Student: The target is a nucleotidyltransferase domain-containing protein.

Target sequence: MYSSHMSRESVDAETEKVLNEFKRRVARIYGPRLKEVILYGSYARGEATEGSDIDLLIVLEGEVVPGREIDRIIDVVTEVNLRYGVLLSVYPISEREYKEINSPLLKAVRREGVRV

Starting antibody, each chain numbered sequentially: VH: EVQLVESGGGLVQPGGSLRLSCAASGFTNTVELYHWVRQAPGKGLEWVASILVRLGTISYADSVKGRFTISADTSKNTAYLQMNSLRAEDTAVYYCARIELKVRGGQLSLSLPLEYWGQGTLVTVSS VL: DIQMTQSPSSLSASVGDRVTITCRASQSIRNLLAWYQQKPGKAPKLLIYSGNNLQSGVPSRFSGSRSGTDFTLTISSLQPEDFATYYCQQNSNYTFTFGQGTKVEIK

Structure prediction before any mutation:
């Protein structure tokens, strides 16, 4: 509960609007293939400043080819950035990789990440 | 090699119309966010219009709303600026600009500055 | 529209001088500010994005900083190729407003 509770209370209303719109738009693109959207980094820790990227992991069923996934989401990311004046940083990953890889990044995401 | 090439500028009388084109080539990503930026002789840069092509998101500067229309044709990698009801104060070099995305290690991190610019095309509105 | 007030409109400096150019936004734009250099007869060139990030290939003598709605471009030691006009630009809320420019001239 620590990460979830802190993220909800430390995330201002404008940031929450960004996250909700992003998730809605990405869910439209992927349907059931979208397994999770996870906030990590400084926003998840409650340490973000103006100019911090909003770090997001999108967990997808099946094989992930980063170039293809980026092509699918790029216009949504661009429009959300323009609309809200934010900097989204989005990392698409397969459900298999998310569960099996023990990189420093993914360990931090599992420890500190907040479901969107 | 990344290129933006503007065309369609020229001399036109007040009240007239021109259509500018911006042909894009060499871009490796699929983001089509085009901007038109103009510069009157001896003056600064003025943003005119933008289009995010695949979502159809368009914005205009107040100075051109109702007179100018931005559009694009993805099959030709080309953006357009239709300029109607031209005035002397529309005289300027018109630049096309576009971003290109950088991807690092499978992560998308998007910055929206105008990284790529064309050479500009001169529009002269003179009675 | 968000207004960008850029100062000074011009300045004279010598090679080796430290040069500072300021832009103030009429409302909060977070860090969504870029700096461009333009030489006569040429298209603008991106120098700084997101307030303080140096574009690839731009010399490290260029830097950007922010305090609230005030943004600063600094050239730590002016070089002969730096005599040009500099523009700030905000890129927030579907608008892309430029400052009026600062001409940096040789003294």
């Amino acid at each position: 509960m620590y990460s979830s509770h802190m993220s909800r209370e430390s995330v201002d209303a404008e940031t929450e609007k960004v996250l909700n719109e992003f998730k809605r738009r990405v869910a439209r693109i992927y349907g059931p293939r979208l397994k999770e959207v996870i906030l990590y980094g400084s926003y998840a820790r409650g340490e973000a400043t103006e100019g911090s990227d909003i770090d997001l992991l999108i967990v997808l069923e099946g094989e992930v080819v980063p170039g293809r996934e980026i092509d699918r989401i790029i216009d949504v990311v661009t429009e959300v950035n323009l609309r809200y004046g934010v900097l989204l940083s989005v990392y698409p990953i397969s459900e298999r990789e998310y569960k099996e890889i023990n990189s420093p990044l993914l360990k931090a995401v599992r420890r500190e990440g907040v479901r969107v | 090699e990344v290129q933006l090439v503007e065309s369609g500028g020229g001399l036109v009388q007040p009240g007239g119309s021109l259509r500018l084109s911006c042909a894009a080539s060499g871009f490796t990503n699929t983001v089509e966010l085009y901007h038109w930026v103009r510069q009157a002789p001896g003056k600064g840069l003025e943003w005119v219009a933008s289009i995010l092509v695949r979502l159809g998101t368009i914005s205009y500067a107040d100075s051109v709303k109702g007179r100018f229309t931005i559009s694009a044709d993805t099959s030709k990698n080309t953006a357009y600026l239709q300029m109607n009801s031209l005035r002397a104060e529309d005289t300027a070099v018109y630049y096309c600009a576009r971003i290109e995305l950088k991807v690092r290690g499978g992560q998308l991190s998007l910055s929206l500055p105008l990284e790529y610019w064309g050479q500009g095309t001169l529009v002269t509105v003179s009675s | 529209d968000i207004q960008m007030t850029q100062s000074p409109s011009s300045l004279s400096a010598s090679v080796g001088d430290r040069v500072t150019i300021t832009c103030r936004a009429s409302q909060s734009i977070r860090n969504l500010l870029a700096w461009y250099q333009q030489k006569p007869g040429k298209a603008p060139k991106l120098l700084i994005y997101s307030g303080n990030n140096l574009q690839s290939g731009v010399p490290s003598r260029f830097s950007g900083s922010r305090s609230g709605t005030d943004f600063t471009l600094t050239i730590s030691s002016l070089q002969p190729e730096d005599f040009a006009t500099y523009y700030c630009q905000q890129n927030s809320n579907y608008t892309f407003t430029f400052g009026q420019g600062t001409k940096v001239e040789i003294k």

Tutor: All structures and binding outcomes here are predicted from models, not measured.

Student: What does HC L110Q do?

Tutor: It outperforms the starting design in silico and becomes the parent. In CDR-H3, leucine lay against target V77 and T78. Glutamine gives up V77 but hydrogen-bonds to T78, which may favor a polar neighbor.

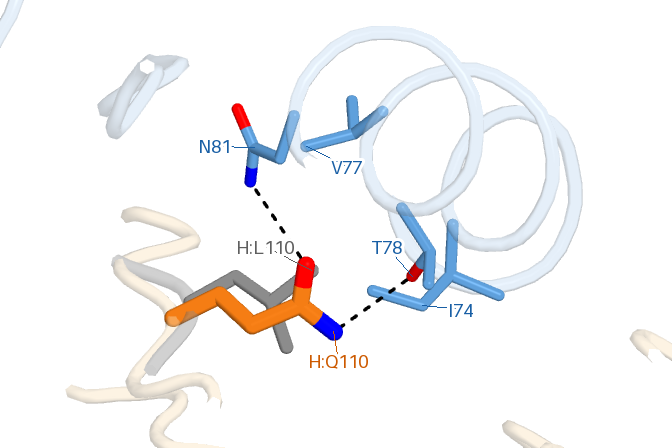
HC L110Q near target V77 and T78, with the old side chain gray, the new orange and the target blue. Dashes in these pictures mark polar contacts in a single prediction; the description keeps to bonds found in a majority of the models.

Student: And HC T30S, V31I and R54I with LC R30K?

Tutor: This variant badly underperforms in silico and yields no reliable complex. In the parent, HC T30 and R54 bond to target D71, R54 also pairs with D75, HC V31 meets I74 and T78, and LC R30 meets E50. No single edit can be blamed.

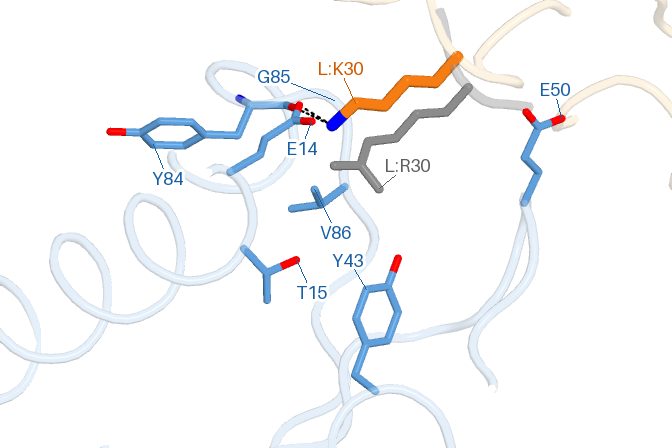
LC R30K near target E14, Y43 and E50.

Student: What about HC L101I?

Tutor: It outperforms the parent in silico and is kept. Both CDR-H3 side chains rest against target I74, while LC Y94 loses a hydrogen bond to target E79. The contacts don't explain the gain.

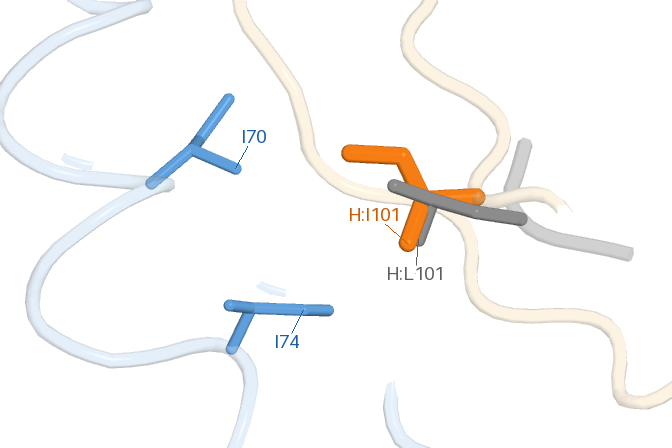
HC L101I near target I70 and I74.

Student: HC V103A with LC Y94H?

Tutor: In silico, the pair underperforms. Alanine still reaches target I70. Histidine, in CDR-L3, keeps the backbone hydrogen bond to target L82 but no longer nestles against it. Thinner hydrophobic contact at either site could be responsible.

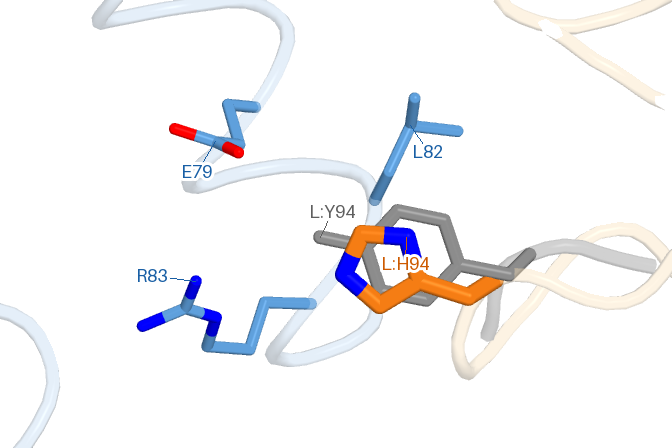
LC Y94H near target E79, L82 and R83.

Student: HC L52R and Q110Y, plus LC L32Y and N93D?

Tutor: They underperform severely in silico, leaving the binding mode uncertain. HC L52 lay against target T78 and E79, and LC L32 against G85 and L87. Three side chains grow and two charges appear, so crowding or misplaced charge is plausible.

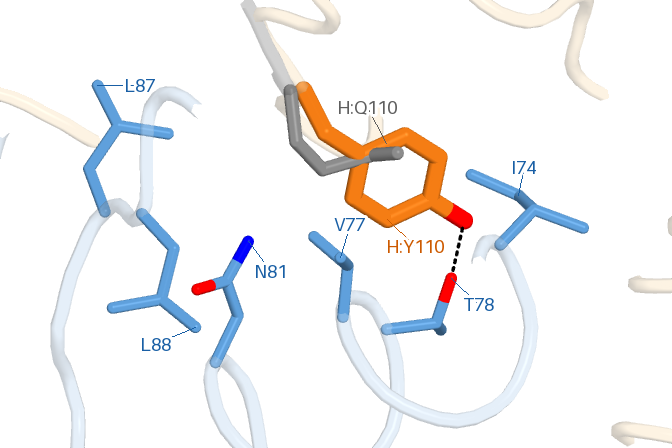
HC Q110Y near target V77, T78 and N81.

Student: HC R54V, G105Y and L108I?

Tutor: That combination falls far below the parent in silico, with no trustworthy placement. Valine cannot form HC R54's salt bridge to target D75. Isoleucine reshapes a residue that fitted against target I70, I74 and V77, and tyrosine adds bulk where glycine grazed Y91. Any could matter.

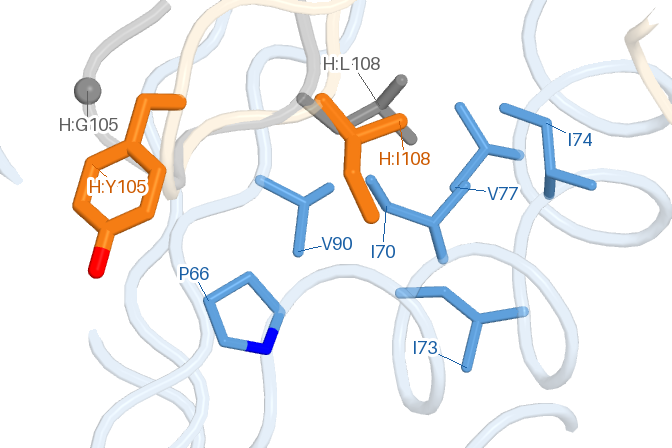
HC L108I and G105Y near target I70, I74 and V77.

Student: HC R54K with LC Y94W?

Tutor: Together they outperform in silico, and both carry forward. Lysine, in CDR-H2, stays against target D75 without the salt bridge. Tryptophan keeps target L82 and R83 and adds E79, while HC Q110 gains a hydrogen bond to target N81. Broader contact may offset the lost bridge.

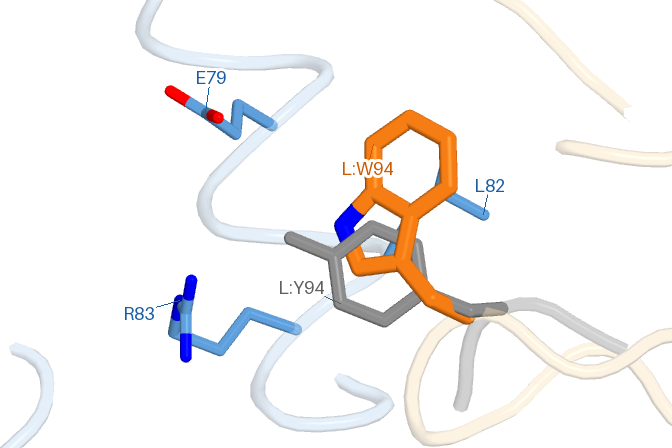
LC Y94W near target E79, L82 and R83.

Student: How do HC Q107L and L108F fare?

Tutor: They underperform in silico. Phenylalanine keeps leucine's hydrophobic contacts and adds target V90, but leucine at HC 107 cannot make glutamine's hydrogen bonds to target Y40 and S89. That loss may be the cost, though the ring could also fit poorly.

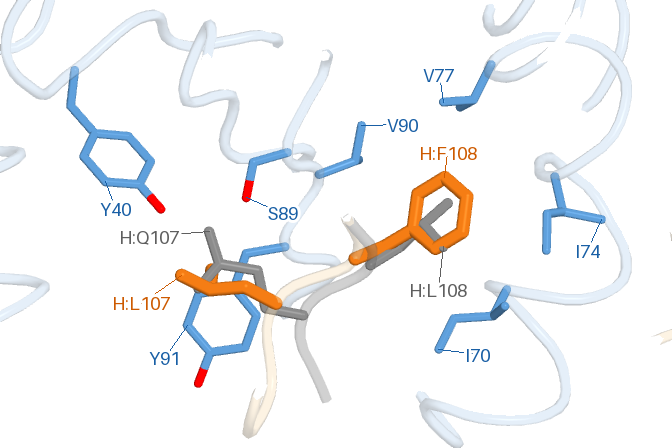
HC Q107L and L108F near target Y40, I74, S89 and V90.

Student: HC T30L and L112F?

Tutor: The parent outperforms this variant in silico. Leucine in CDR-H1 trades a hydrogen bond to target D71 for contact with I74. Phenylalanine in CDR-H3 trades target L87 for T78, and HC L33 slips off target L82. The extra bulk may unsettle the fit.

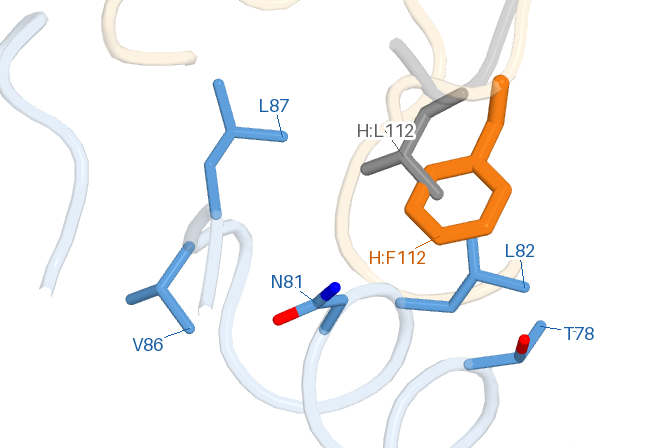
HC L112F near target T78, L82 and L87.

Student: What happens with LC R30F?

Tutor: It underperforms by a wide margin in silico. This CDR-L1 arginine had a salt bridge to target E14 and a hydrogen bond to Y43. Phenylalanine makes neither and leans on target E50 and G85, and several HC contacts vanish. A large nonpolar ring probably suits this acidic patch poorly.

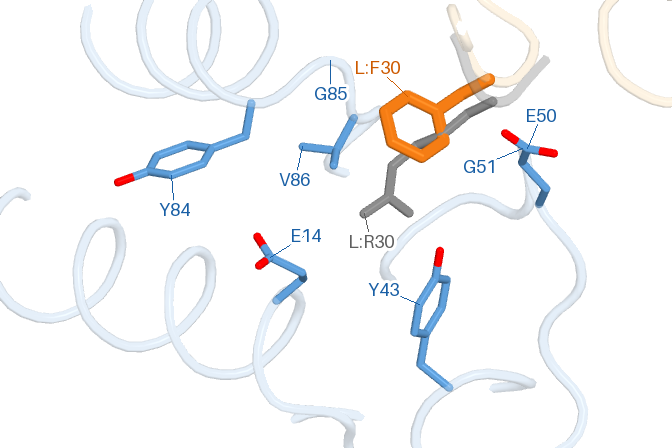
LC R30F near target E14, Y43, E50 and G85.

Student: And LC R30L with L32N?

Tutor: In silico, these underperform heavily too. Leucine only brushes target E14, Y84 and G85, asparagine loses target L87, and HC T30 loses its bond to target D71. Nonpolar bulk near acids and a polar group near leucine may both be mismatches.

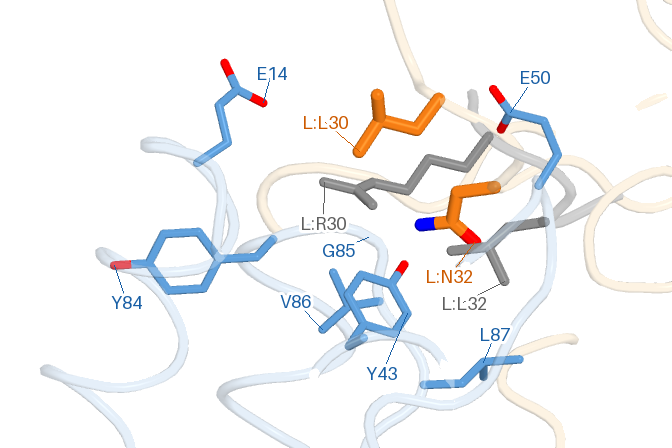
LC R30L and L32N near target E14, G85 and L87.

Student: HC T30S, V31L and Q107R, with LC W94L?

Tutor: This set outperforms in silico and becomes the parent. Serine preserves the hydrogen bond to target D71, and HC L31 adds target D75 to I74 and T78. Arginine gives up target Y40, keeps S89 and forms a salt bridge with D55. LC L94 retains only target L82, so an aromatic ring seems unnecessary there. The credit can't be divided.

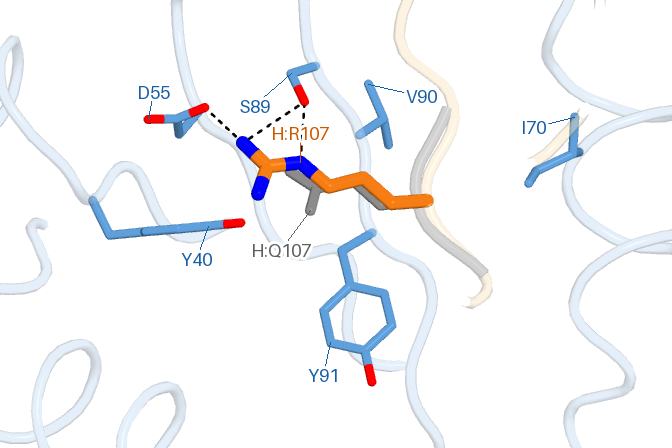
HC Q107R near target Y40, D55 and S89.

Student: LC N93G?

Tutor: It roughly matches the parent in silico and isn't kept. Asparagine only skimmed target L82. Glycine makes a backbone hydrogen bond to it, while HC L31 loses target D75. This CDR-L3 side chain appears to contribute little.

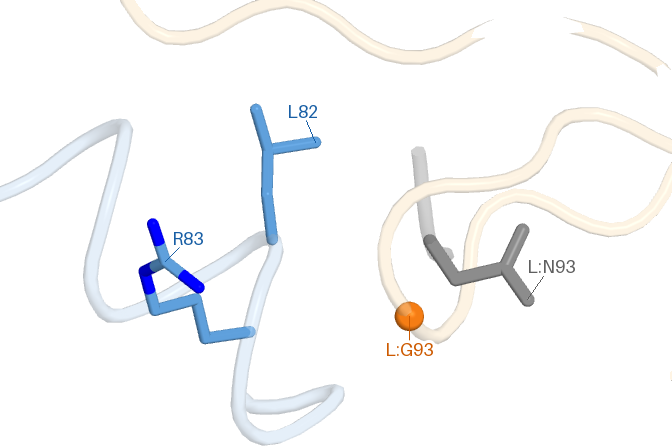
LC N93G near target L82 and R83.

Student: HC L31P and LC L32F?

Tutor: The variant underperforms in silico. Phenylalanine adds target G85 and V86 to L87, but proline keeps only I74, losing D75 and T78. Neighboring HC S30 also loses its bond to target D71, so proline may distort CDR-H1.

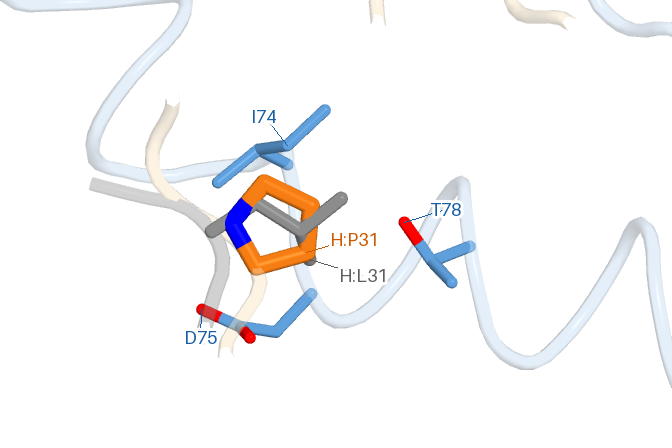
HC L31P near target I74, D75 and T78.

Student: LC R30G, N31D and N91I?

Tutor: These outperform the parent in silico, and all are kept. Glycine sheds arginine's hydrogen bonds to target Y43 and G85, aspartate loosens contact with G51, and isoleucine, like asparagine, hardly reaches L82. HC S109 gains contact with target S89. This doesn't clearly explain the gain, but arginine is dispensable here, which suggests the earlier nonpolar replacements were themselves poor fits.

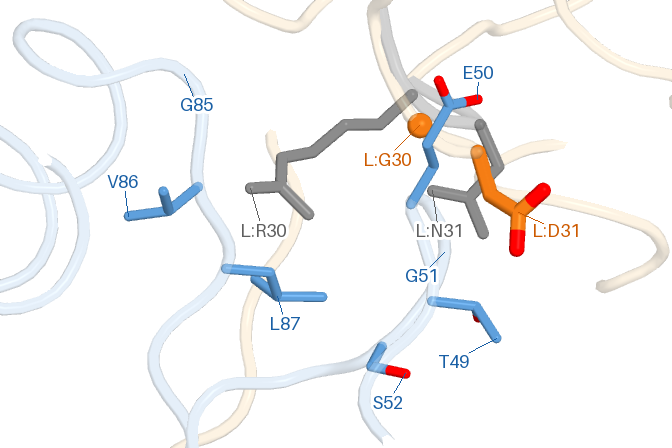
LC R30G and N31D near target E50, G51 and G85.

Student: HC V103I with LC S92G and N93G?

Tutor: They underperform sharply in silico. Isoleucine still meets target I70, LC G92 loses serine's faint contacts, and LC G93 remains peripheral. HC S109 loses target D53 and S89, although HC R107 regains bonds to both D55 and S89. Adjacent glycines might loosen CDR-L3, but the cause isn't isolated.

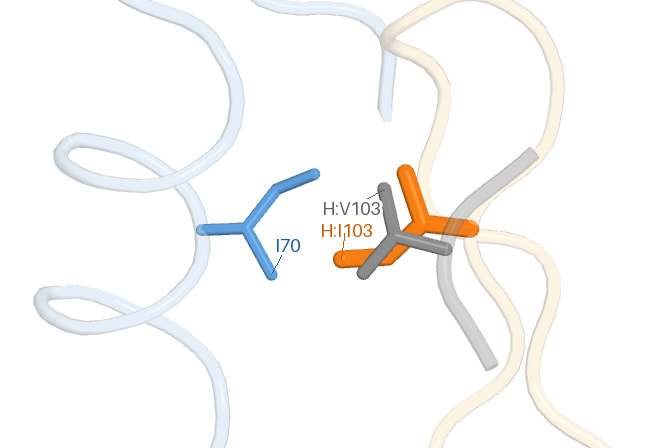
HC V103I near target I70.

Student: Which design is best overall?

Tutor: The one that gained LC R30G, N31D and N91I, which far outperforms the start in silico and has a confidently predicted interface. It also carries HC T30S, V31L, R54K, L101I, Q107R and L110Q, and leucine at LC 94.

Its sequence: VH: EVQLVESGGGLVQPGGSLRLSCAASGFTNSLELYHWVRQAPGKGLEWVASILVKLGTISYADSVKGRFTISADTSKNTAYLQMNSLRAEDTAVYYCARIEIKVRGGRLSQSLPLEYWGQGTLVTVSS VL: DIQMTQSPSSLSASVGDRVTITCRASQSIGDLLAWYQQKPGKAPKLLIYSGNNLQSGVPSRFSGSRSGTDFTLTISSLQPEDFATYYCQQISNLTFTFGQGTKVEIK

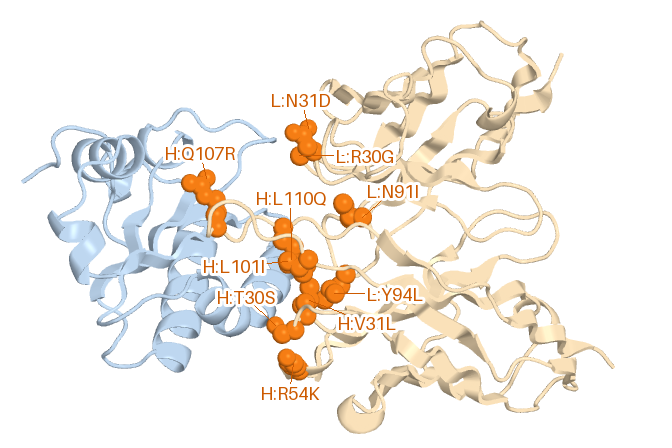
The final complex, target pale blue and binder pale orange, with side chains that differ from the start as orange spheres.

Student: What does this target want from a binder?

Tutor: The predictions favor aliphatic side chains along the target's helical face: HC L31, I101, V103 and L108 over target I70 to T78, and HC L112 and LC L94, joined by aromatic LC F96, around target L82. HC L108 also hydrogen-bonds through its backbone to target V90, and LC L32 covers target L87.

Around that core they favor polar partners: a small hydroxyl at HC 30 for target D71, HC K54 beside D75, HC T57 for E79, HC R107 for Y40, HC S109 for D53, and LC S28 and R66 for E50. Glutamine is preferred to leucine at HC 110.

They disfavor nonpolar bulk at LC 30, most clearly phenylalanine. Less certainly, since these came with other edits, they disfavor proline at HC 31, leucine at HC 30 or 107, rings at HC 108 or 112, and paired glycines in CDR-L3.